Designing a nanobody against a bacterial sensory transduction regulator from Halobacteriales

Target sequence: MANEDAELGHDMLSDEARERLRIIARTAVGDSLRSVTYFTRTDFEQVYLRSDLERDADLSSFIGAEWQSFQLTQDTYGASELGDYQYTIRAFENGYLLRVTTDREGVFITTDGLTMTDVESCASALEETLENWREGNLGEPEDE

Starting nanobody, the binder, numbered sequentially along its chain: EVQLVESGGGLVQAGGSLRLSCVASGITISNKRIAWYRQPPGNERDWVATIGGDRTNYADSVKGRFTVSRDNAKNTLYLQMNSLEPEDTATYYCWDFANNIWGQGTLVTVSS

A model of the two together, with the target as the first chain:
């Protein structure tokens, strides 16, 4: 109860859905995981923040930039020979961002380090999870 | 049907050792990414270790004390836990990344 006070809370995702995103990210990148943020076109929820970090005050503007980047990519490459969009990686001095976005929602994670093996597995699992949620499987999948 | 079954939990004194097993059926675990998680009483599940292909990664809290291995012939994943501490008390789960399948868990209690 009390551990929900610091952030935007849980008003977008069920507890099961939050745990699902955390599990994918932690399994893929381990203790390098810094944060996990779920977002739609209008709102966002940070579902994980590593205990040594504080929430970035600019989080909403980062999400705006991620949508602009996704839209530009789709407008430019959406019919190209490269095929459909899969994921975005951004590298910074102190870390990495991996983002998976559909036309309605997305997830990005931030990390201290990131290998391409981690990217491929994490992005695939995140994409599959978002697709299942679009098909109405959120919180109701077979528990096995 | 895909199933993971953990076993080997029990009561052990601090400083002791315990080996957990995760037996898979309905899938072949060779080269699959599988993780160990633990859930301390009253807390959320916490990542312990991941094995994928030939690489393993461990949470800092368990490095040097826990080792993950697999036996492909027995379709079984192992977690060897040494130098156990009371804070290692938890229900331990294995999780298959590709199929999103959890085991039922096995309880480890470390007494001081």
């Amino acid at each position: 109860m009390a551990n929900e006070d610091a952030e935007l809370g849980h008003d977008m995702l069920s507890d099961e859905a939050r745990e699902r995103l955390r599990i994918i990210a932690r399994t893929a990148v381990g203790d390098s995981l810094r944060s996990v943020t779920y977002f739609t076109r209008t709102d966002f929820e940070q579902v994980y923040l590593r205990s040594d970090l504080e929430r970035d005050a600019d989080l909403s503007s980062f999400i705006g930039a991620e949508w602009q980047s996704f839209q530009l990519t789709q407008d430019t490459y959406g019919a190209s020979e490269l095929g459909d969009y899969q994921y975005t990686i951004r590298a910074f001095e102190n870390g990495y961002l991996l983002r998976v976005t559909t036309d309605r929602e997305g997830v990005f994670i931030t990390t201290d380090g990131l290998t391409m093996t981690d990217v491929e597995s994490c992005a695939s699992a995140l994409e599959e999870t978002l697709e299942n949620w679009r098909e109405g499987n959120l919180g109701e999948p077979e528990d096995e | 049907e895909v199933q993971l079954v953990e076993s080997g939990g029990g009561l052990v004194q601090a400083g002791g050792s315990l080996r957990l097993s995760c037996v898979a059926s309905g899938i072949t675990i060779s080269n699959k990414r599988i993780a160990w998680y633990r859930q301390p009483p009253g807390n959320e599940r916490d990542w312990v270790a991941t094995i994928g292909g030939d690489r393993t990664n461990y949470a800092d809290s368990v490095k040097g004390r826990f080792t993950v291995s697999r036996d492909n012939a027995k379709n079984t994943l192992y977690l060897q836990m040494n130098s156990l501490e009371p804070e290692d008390t938890a229900t331990y789960y294995c999780w298959d990344f590709a199929n999103n399948i959890w085991g039922q868990g096995t309880l480890v209690t470390v007494s001081s």

All structures and binding outcomes here are predictions from modelled complexes of target and binder, and none is measured.

Does the p.Asn100Gln variant enhance binding of the binder to the target? Yes, it is predicted to enhance binding greatly. The starting design has no reliable placement on the target, so the contacts of Asn100, in the binder's CDR3 loop, are unknown. Gln100 hydrogen-bonds to the target's Arg20 and Thr129 and rests against Arg20 and Ile24, all in helices. Glutamine carries the same amide as asparagine on a chain one carbon longer, and that reach may let it bridge these residues. This variant becomes the best design so far.

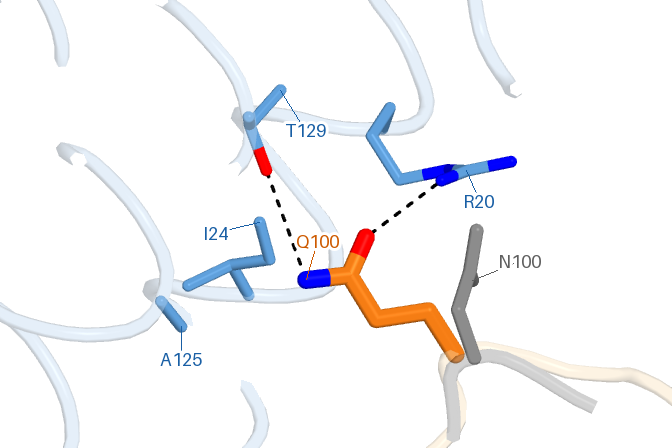
The p.Asn100Gln site with target Arg20, Ile24, Ala125 and Thr129; in close-ups the old side chain is gray, the new one orange and the target's residues blue. The close-ups each come from a single predicted structure, whose polar contacts are dashed; the text counts only contacts that most of the models share.

In which direction does p.Phe97Leu shift affinity for the target? Upward; affinity likely rises. Phenylalanine and leucine at this CDR3 position both lie against the target's Ile24, Thr27, Ser121 and Ala125. With the partners unchanged, the smaller, more flexible leucine may simply fit this patch better. Elsewhere, binder Arg33 gains a hydrogen bond to the backbone of target Ala28 and contact with Ser121, while binder Thr50 replaces it against Thr27. Binder Glu44 loses its salt bridge to target Arg22, and binder Trp95 its contact with Ile24. Leu97 is carried forward.

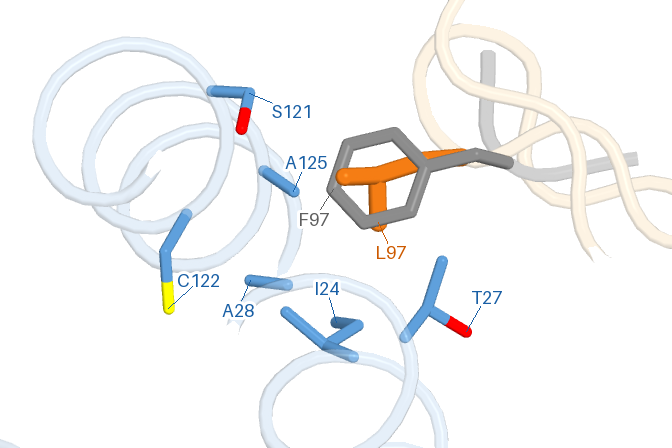
The p.Phe97Leu site with target Ile24, Thr27, Ala28, Ser121, Cys122 and Ala125.

True or false: p.Gly52Phe strengthens binding to the target. False; predicted binding is essentially unchanged. Gly52, in CDR2, makes no lasting contact, whereas the phenylalanine ring reaches the target's Thr117. Binder Arg33 returns to target Thr27 as binder Thr50 leaves it, and the salt bridge from binder Glu44 to target Arg22 re-forms. New contacts need not bring a net gain, and the replacement is set aside.

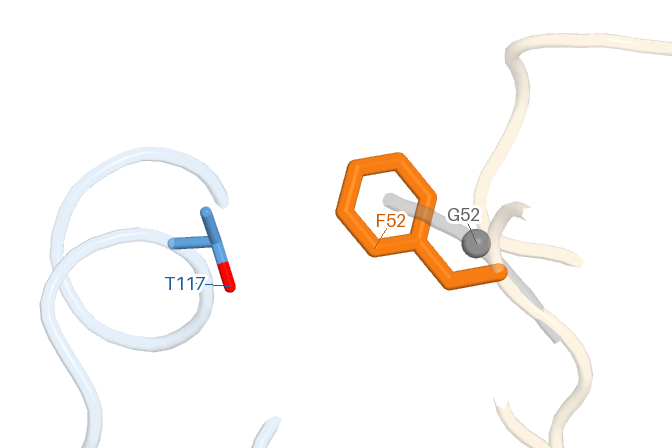
The p.Gly52Phe site with target Thr117.

Would you expect p.Ile34Met to destabilise the binder–target complex? No, its stability likely stays the same. Neither isoleucine nor methionine at this CDR1 position holds a steady contact with the target, so exchanging one hydrophobic side chain for another probably leaves the interface alone. Ile34 stays.

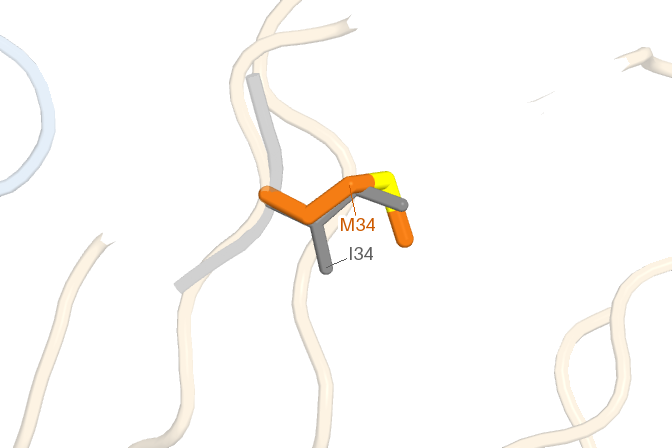
The p.Ile34Met site, with no target residue near enough to be drawn.

Is p.Tyr58Asp bad news for binding? No, the prediction is neither good nor bad. Tyr58, in CDR2, only grazes the target's loop residue Asp31, and aspartate does the same. Like charges can repel, but this pair is presumably too loosely associated to matter. Binder Arg33 also stops resting against target Ser121. The best design so far is unchanged.

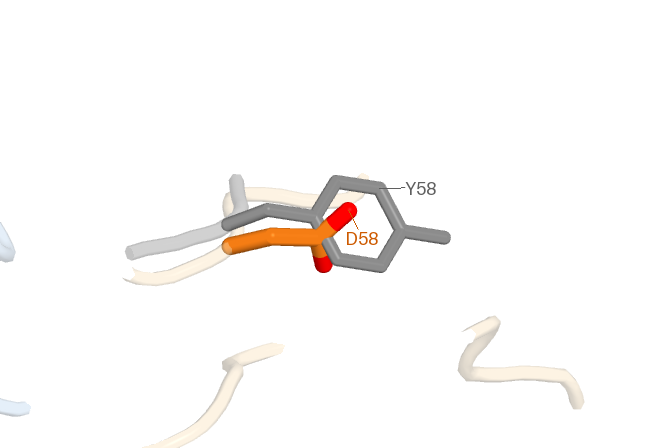
The p.Tyr58Asp site, with no target residue near enough to be drawn.

Does p.Lys32His + p.Gly52Phe + p.Tyr58Asp + p.Ala98Lys hurt or help binding? It is predicted to help. Position 32, in CDR1, has no steady target contact as lysine or histidine. Phe52 again meets the target's Thr117, and Asp58 stays at the fringe of Asp31. In CDR3, Lys98 only brushes target Glu128, as alanine does, although its positive charge could offer some attraction. The shifts at binder Arg33, Glu44 and Thr50 repeat those seen with Phe52 alone.

Since Phe52 and Asp58 each make little difference separately, the gain may come from His32, Lys98 or the combination, and the contacts do not settle which. All four replacements enter the best design so far.

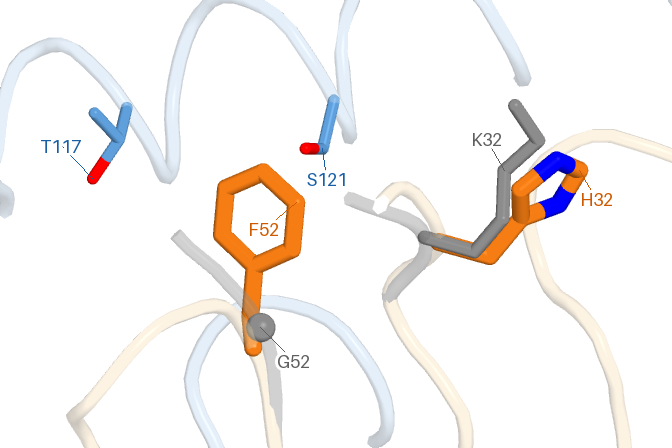
The p.Gly52Phe and p.Lys32His sites with target Thr117 and Ser121.

Does the p.Arg33Met variant enhance binding? No, predicted binding is about the same. Arg33, in CDR1, forms a salt bridge with the target's Asp118, hydrogen-bonds to Ser121 and the backbones of Ala28 and Thr117, and leans on Thr27 and Ser121. Methionine gives up the polar bonds but lies against Thr27, Ala28 and Ser121. Charged groups pay a price for leaving water, so nonpolar packing may be worth about as much here as arginine's network. Arg33 is retained.

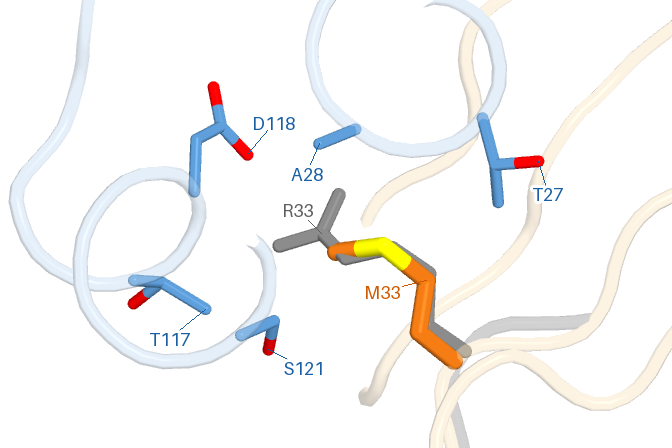
The p.Arg33Met site with target Thr27, Ala28, Thr117, Asp118 and Ser121.

Which way does p.Arg55Gly shift affinity? Neither way; affinity is likely unchanged. Arg55, in CDR2, makes only glancing contact with the target's loop residue Thr115, and glycine loses even that. Removing a whole charged side chain with so little effect suggests that it contributes little. The replacement is not kept.

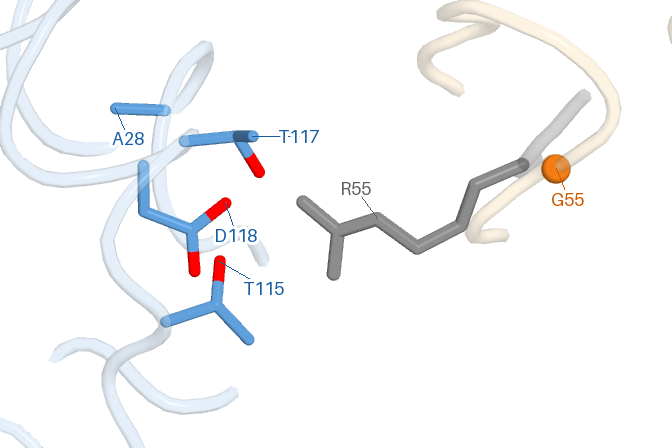
The p.Arg55Gly site with target Ala28, Thr115, Thr117 and Asp118.

True or false: p.Arg33Tyr strengthens binding. False; modelled binding is essentially unchanged. Tyrosine cannot form arginine's salt bridge, but it hydrogen-bonds to both the side chain and the backbone of the target's Asp118 and sits against Ala28, Thr117 and Ser121. Binder Thr50 regains contact with target Thr27, while binder Gln100 no longer rests on Arg20. Arginine, methionine and tyrosine all cover Ser121 and reach Ala28, which suggests that filling this space matters more than charge. Arg33 stays.

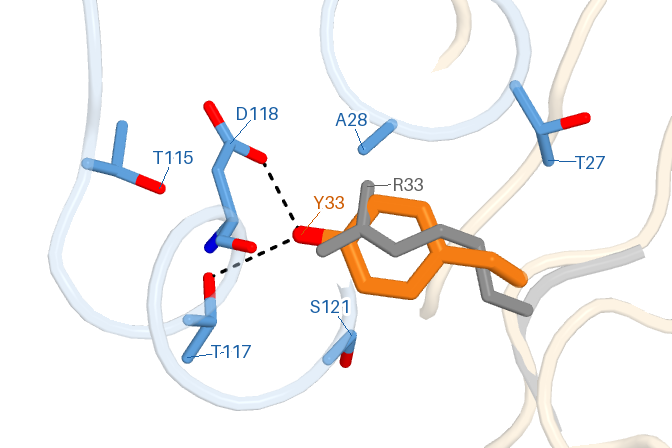
The p.Arg33Tyr site with target Thr27, Ala28, Thr115, Thr117, Asp118 and Ser121.

Would you expect p.Asp58Glu to destabilise the complex? No, its stability likely stays the same. Glutamate extends the negative charge by one carbon yet still only skims the target's Asp31. With tyrosine, aspartate and glutamate all faring alike, position 58 appears peripheral. Asp58 remains.

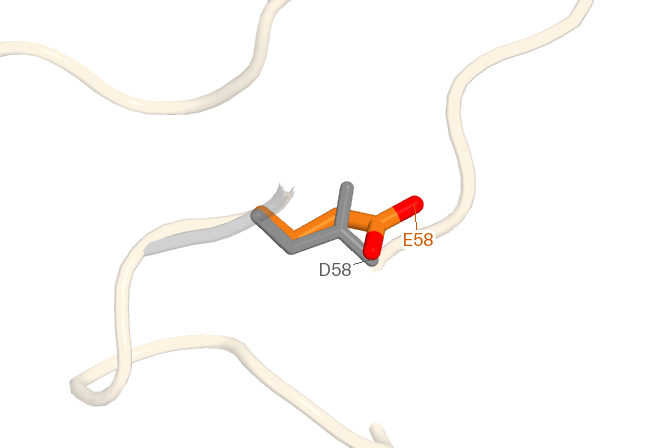
The p.Asp58Glu site, with no target residue near enough to be drawn.

Is p.Asn99Ser bad news for binding? No, it is predicted to be neither good nor bad. Although position 99 lies in CDR3 right beside Gln100, neither asparagine nor serine engages the target steadily, so either small polar residue seems to serve. The design keeps Asn99.

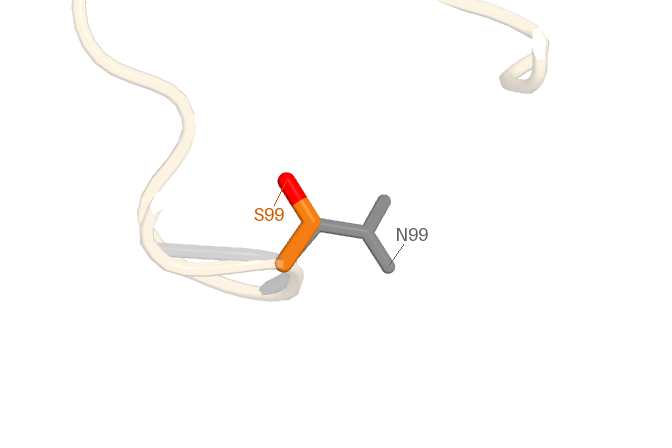
The p.Asn99Ser site, with no target residue near enough to be drawn.

Does p.Leu97Ala hurt or help binding? It is predicted to hurt. Leucine spans the target's Ile24, Thr27, Ser121 and Ala125, while alanine's methyl group scarcely reaches Thr27. Binder Arg33 also loses its hydrogen bonds to the backbones of target Ala28 and Thr117 and its packing against Ser121. The likely explanation is that alanine leaves a gap and loosens the neighboring contacts. Together with the phenylalanine result, this points to a preference for a medium-sized hydrophobic side chain. Leu97 stays.

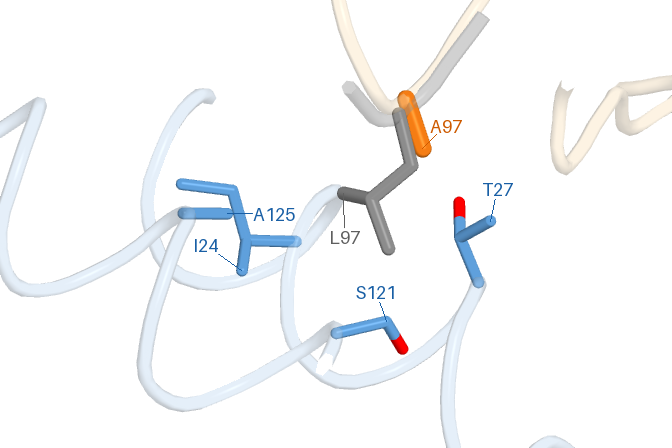
The p.Leu97Ala site with target Ile24, Thr27, Ser121 and Ala125.

Does the p.Arg55Lys variant enhance binding? No, binding is expected to be unaltered. Lysine preserves the positive charge but loses arginine's faint contact with the target's Thr115. As with glycine, the result suggests that this position matters little, and Arg55 is retained.

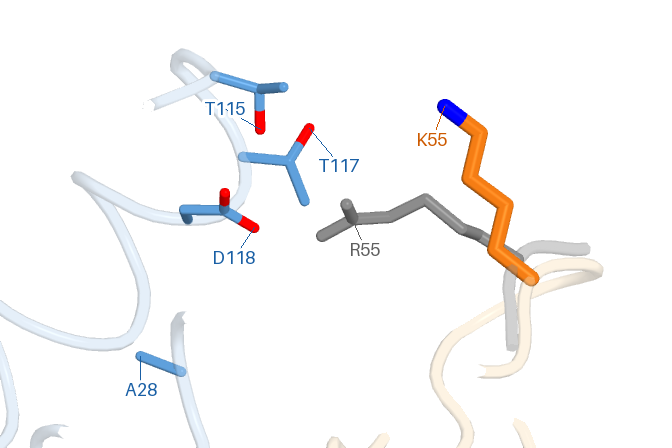
The p.Arg55Lys site with target Ala28, Thr115, Thr117 and Asp118.

In which direction does p.Ile34Met + p.Leu97Phe + p.Lys98Ala + p.Gln100Met shift affinity? Downward; affinity likely drops. Met34 remains out of steady contact, Phe97 meets the same target residues as leucine, and Ala98 loses lysine's light touch on Glu128. Met100 lies against the target's Arg20, Ile24 and Ala125, but cannot reproduce glutamine's hydrogen bonds to Arg20, Thr129 and the Ala125 backbone. Binder Arg33 loses the same contacts as with Ala97. New salt bridges, from binder Arg45 to target Glu19 and binder Asp46 to target Arg26, evidently do not compensate.

The return to phenylalanine, which fares worse than leucine in the earlier comparison, and the loss of the amide at 100 are plausible causes, but this variant cannot separate them. None of these replacements is adopted.

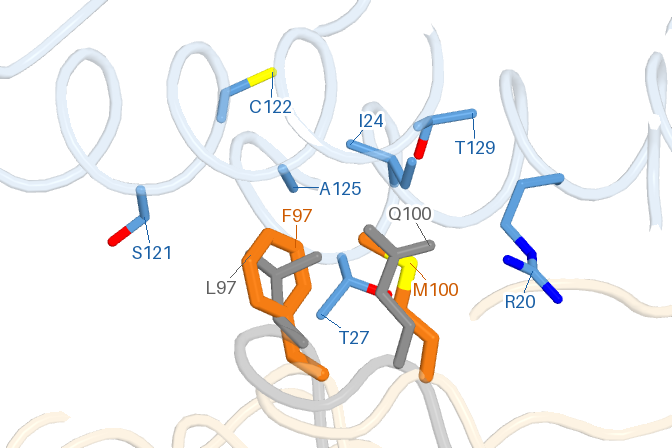
The p.Leu97Phe and p.Gln100Met sites with target Arg20, Ile24, Thr27, Ser121, Cys122, Ala125 and Thr129.

True or false: p.Arg33Lys + p.Arg55Gly + p.Trp95Arg + p.Leu97Met strengthens binding. False; predicted binding gets much weaker. The variant can no longer be placed reliably on the target, so its contacts are unknown. In the best design so far, Trp95 of CDR3 lies along the target's Arg20, Ile23 and Thr27 and hydrogen-bonds to Thr27. Arginine would replace that broad ring with a positive charge near target Arg20, making it a reasonable suspect. However, Lys33 and Met97 also alter central contacts, and only Gly55 has been tried alone, with little effect, so no single replacement can be blamed. The variant is discarded.

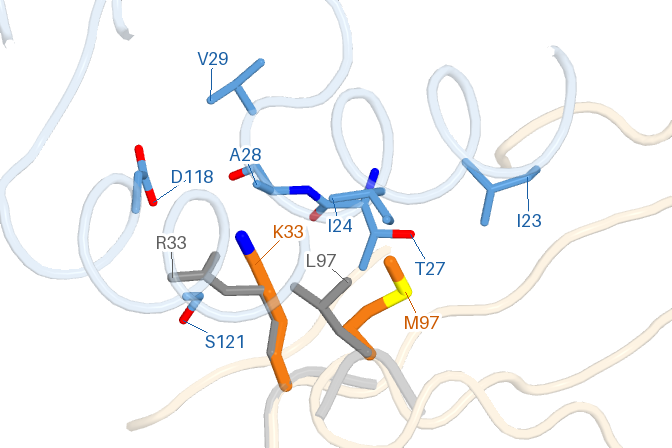
The p.Arg33Lys and p.Leu97Met sites, with the variant laid onto the earlier design's pose, beside target Ile23, Ile24, Thr27, Ala28, Val29, Asp118 and Ser121.

The best design overall carries p.Lys32His + p.Gly52Phe + p.Tyr58Asp + p.Phe97Leu + p.Ala98Lys + p.Asn100Gln. It has a confidently modelled interface and is predicted to bind far better than the start.

Final sequence: EVQLVESGGGLVQAGGSLRLSCVASGITISNHRIAWYRQPPGNERDWVATIFGDRTNDADSVKGRFTVSRDNAKNTLYLQMNSLEPEDTATYYCWDLKNQIWGQGTLVTVSS

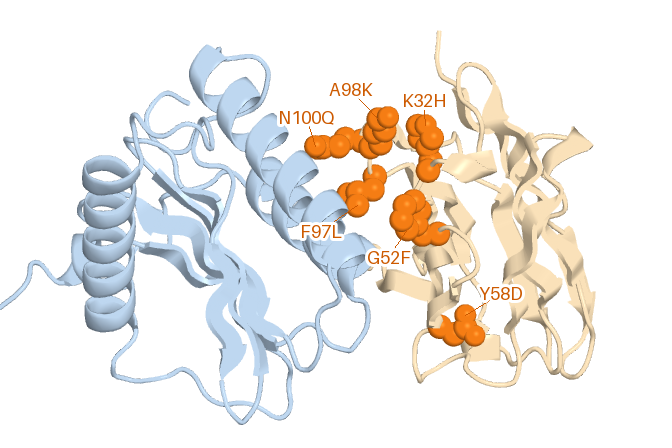
The whole final complex, with the target pale blue, the binder pale orange and the side chains that differ from the start as orange spheres.

The predictions favor a binder that covers the target's helical surface from Arg20 to Ala28 and from Thr117 to Thr129. The clearest preferences lie in CDR3: glutamine at 100, whose amide reaches target Arg20 and Thr129, and leucine at 97, filling the patch between Ile24, Thr27, Ser121 and Ala125. Binder position 33 accepts arginine, methionine or tyrosine, all sizeable enough to cover target Ser121. His32, Phe52, Asp58 and Lys98 are favored as a group, while positions 34, 55, 58 and 99 tolerate the replacements tried.

Other binder residues support the modelled interface, though none is tested alone. Tyr37, Trp95 and Trp102 set aromatic rings against target Ile23, and Tyr37, Thr50 and Trp95 hydrogen-bond to Thr27. Trp47 covers target Arg26, Gly30 and Asp31, Glu44 pairs with Arg22, and Asp60 makes a backbone hydrogen bond to Asp31 despite their like charges. The predictions argue against alanine or phenylalanine at 97 and, less certainly, against removing the amide at 100 or putting a positive charge in place of Trp95.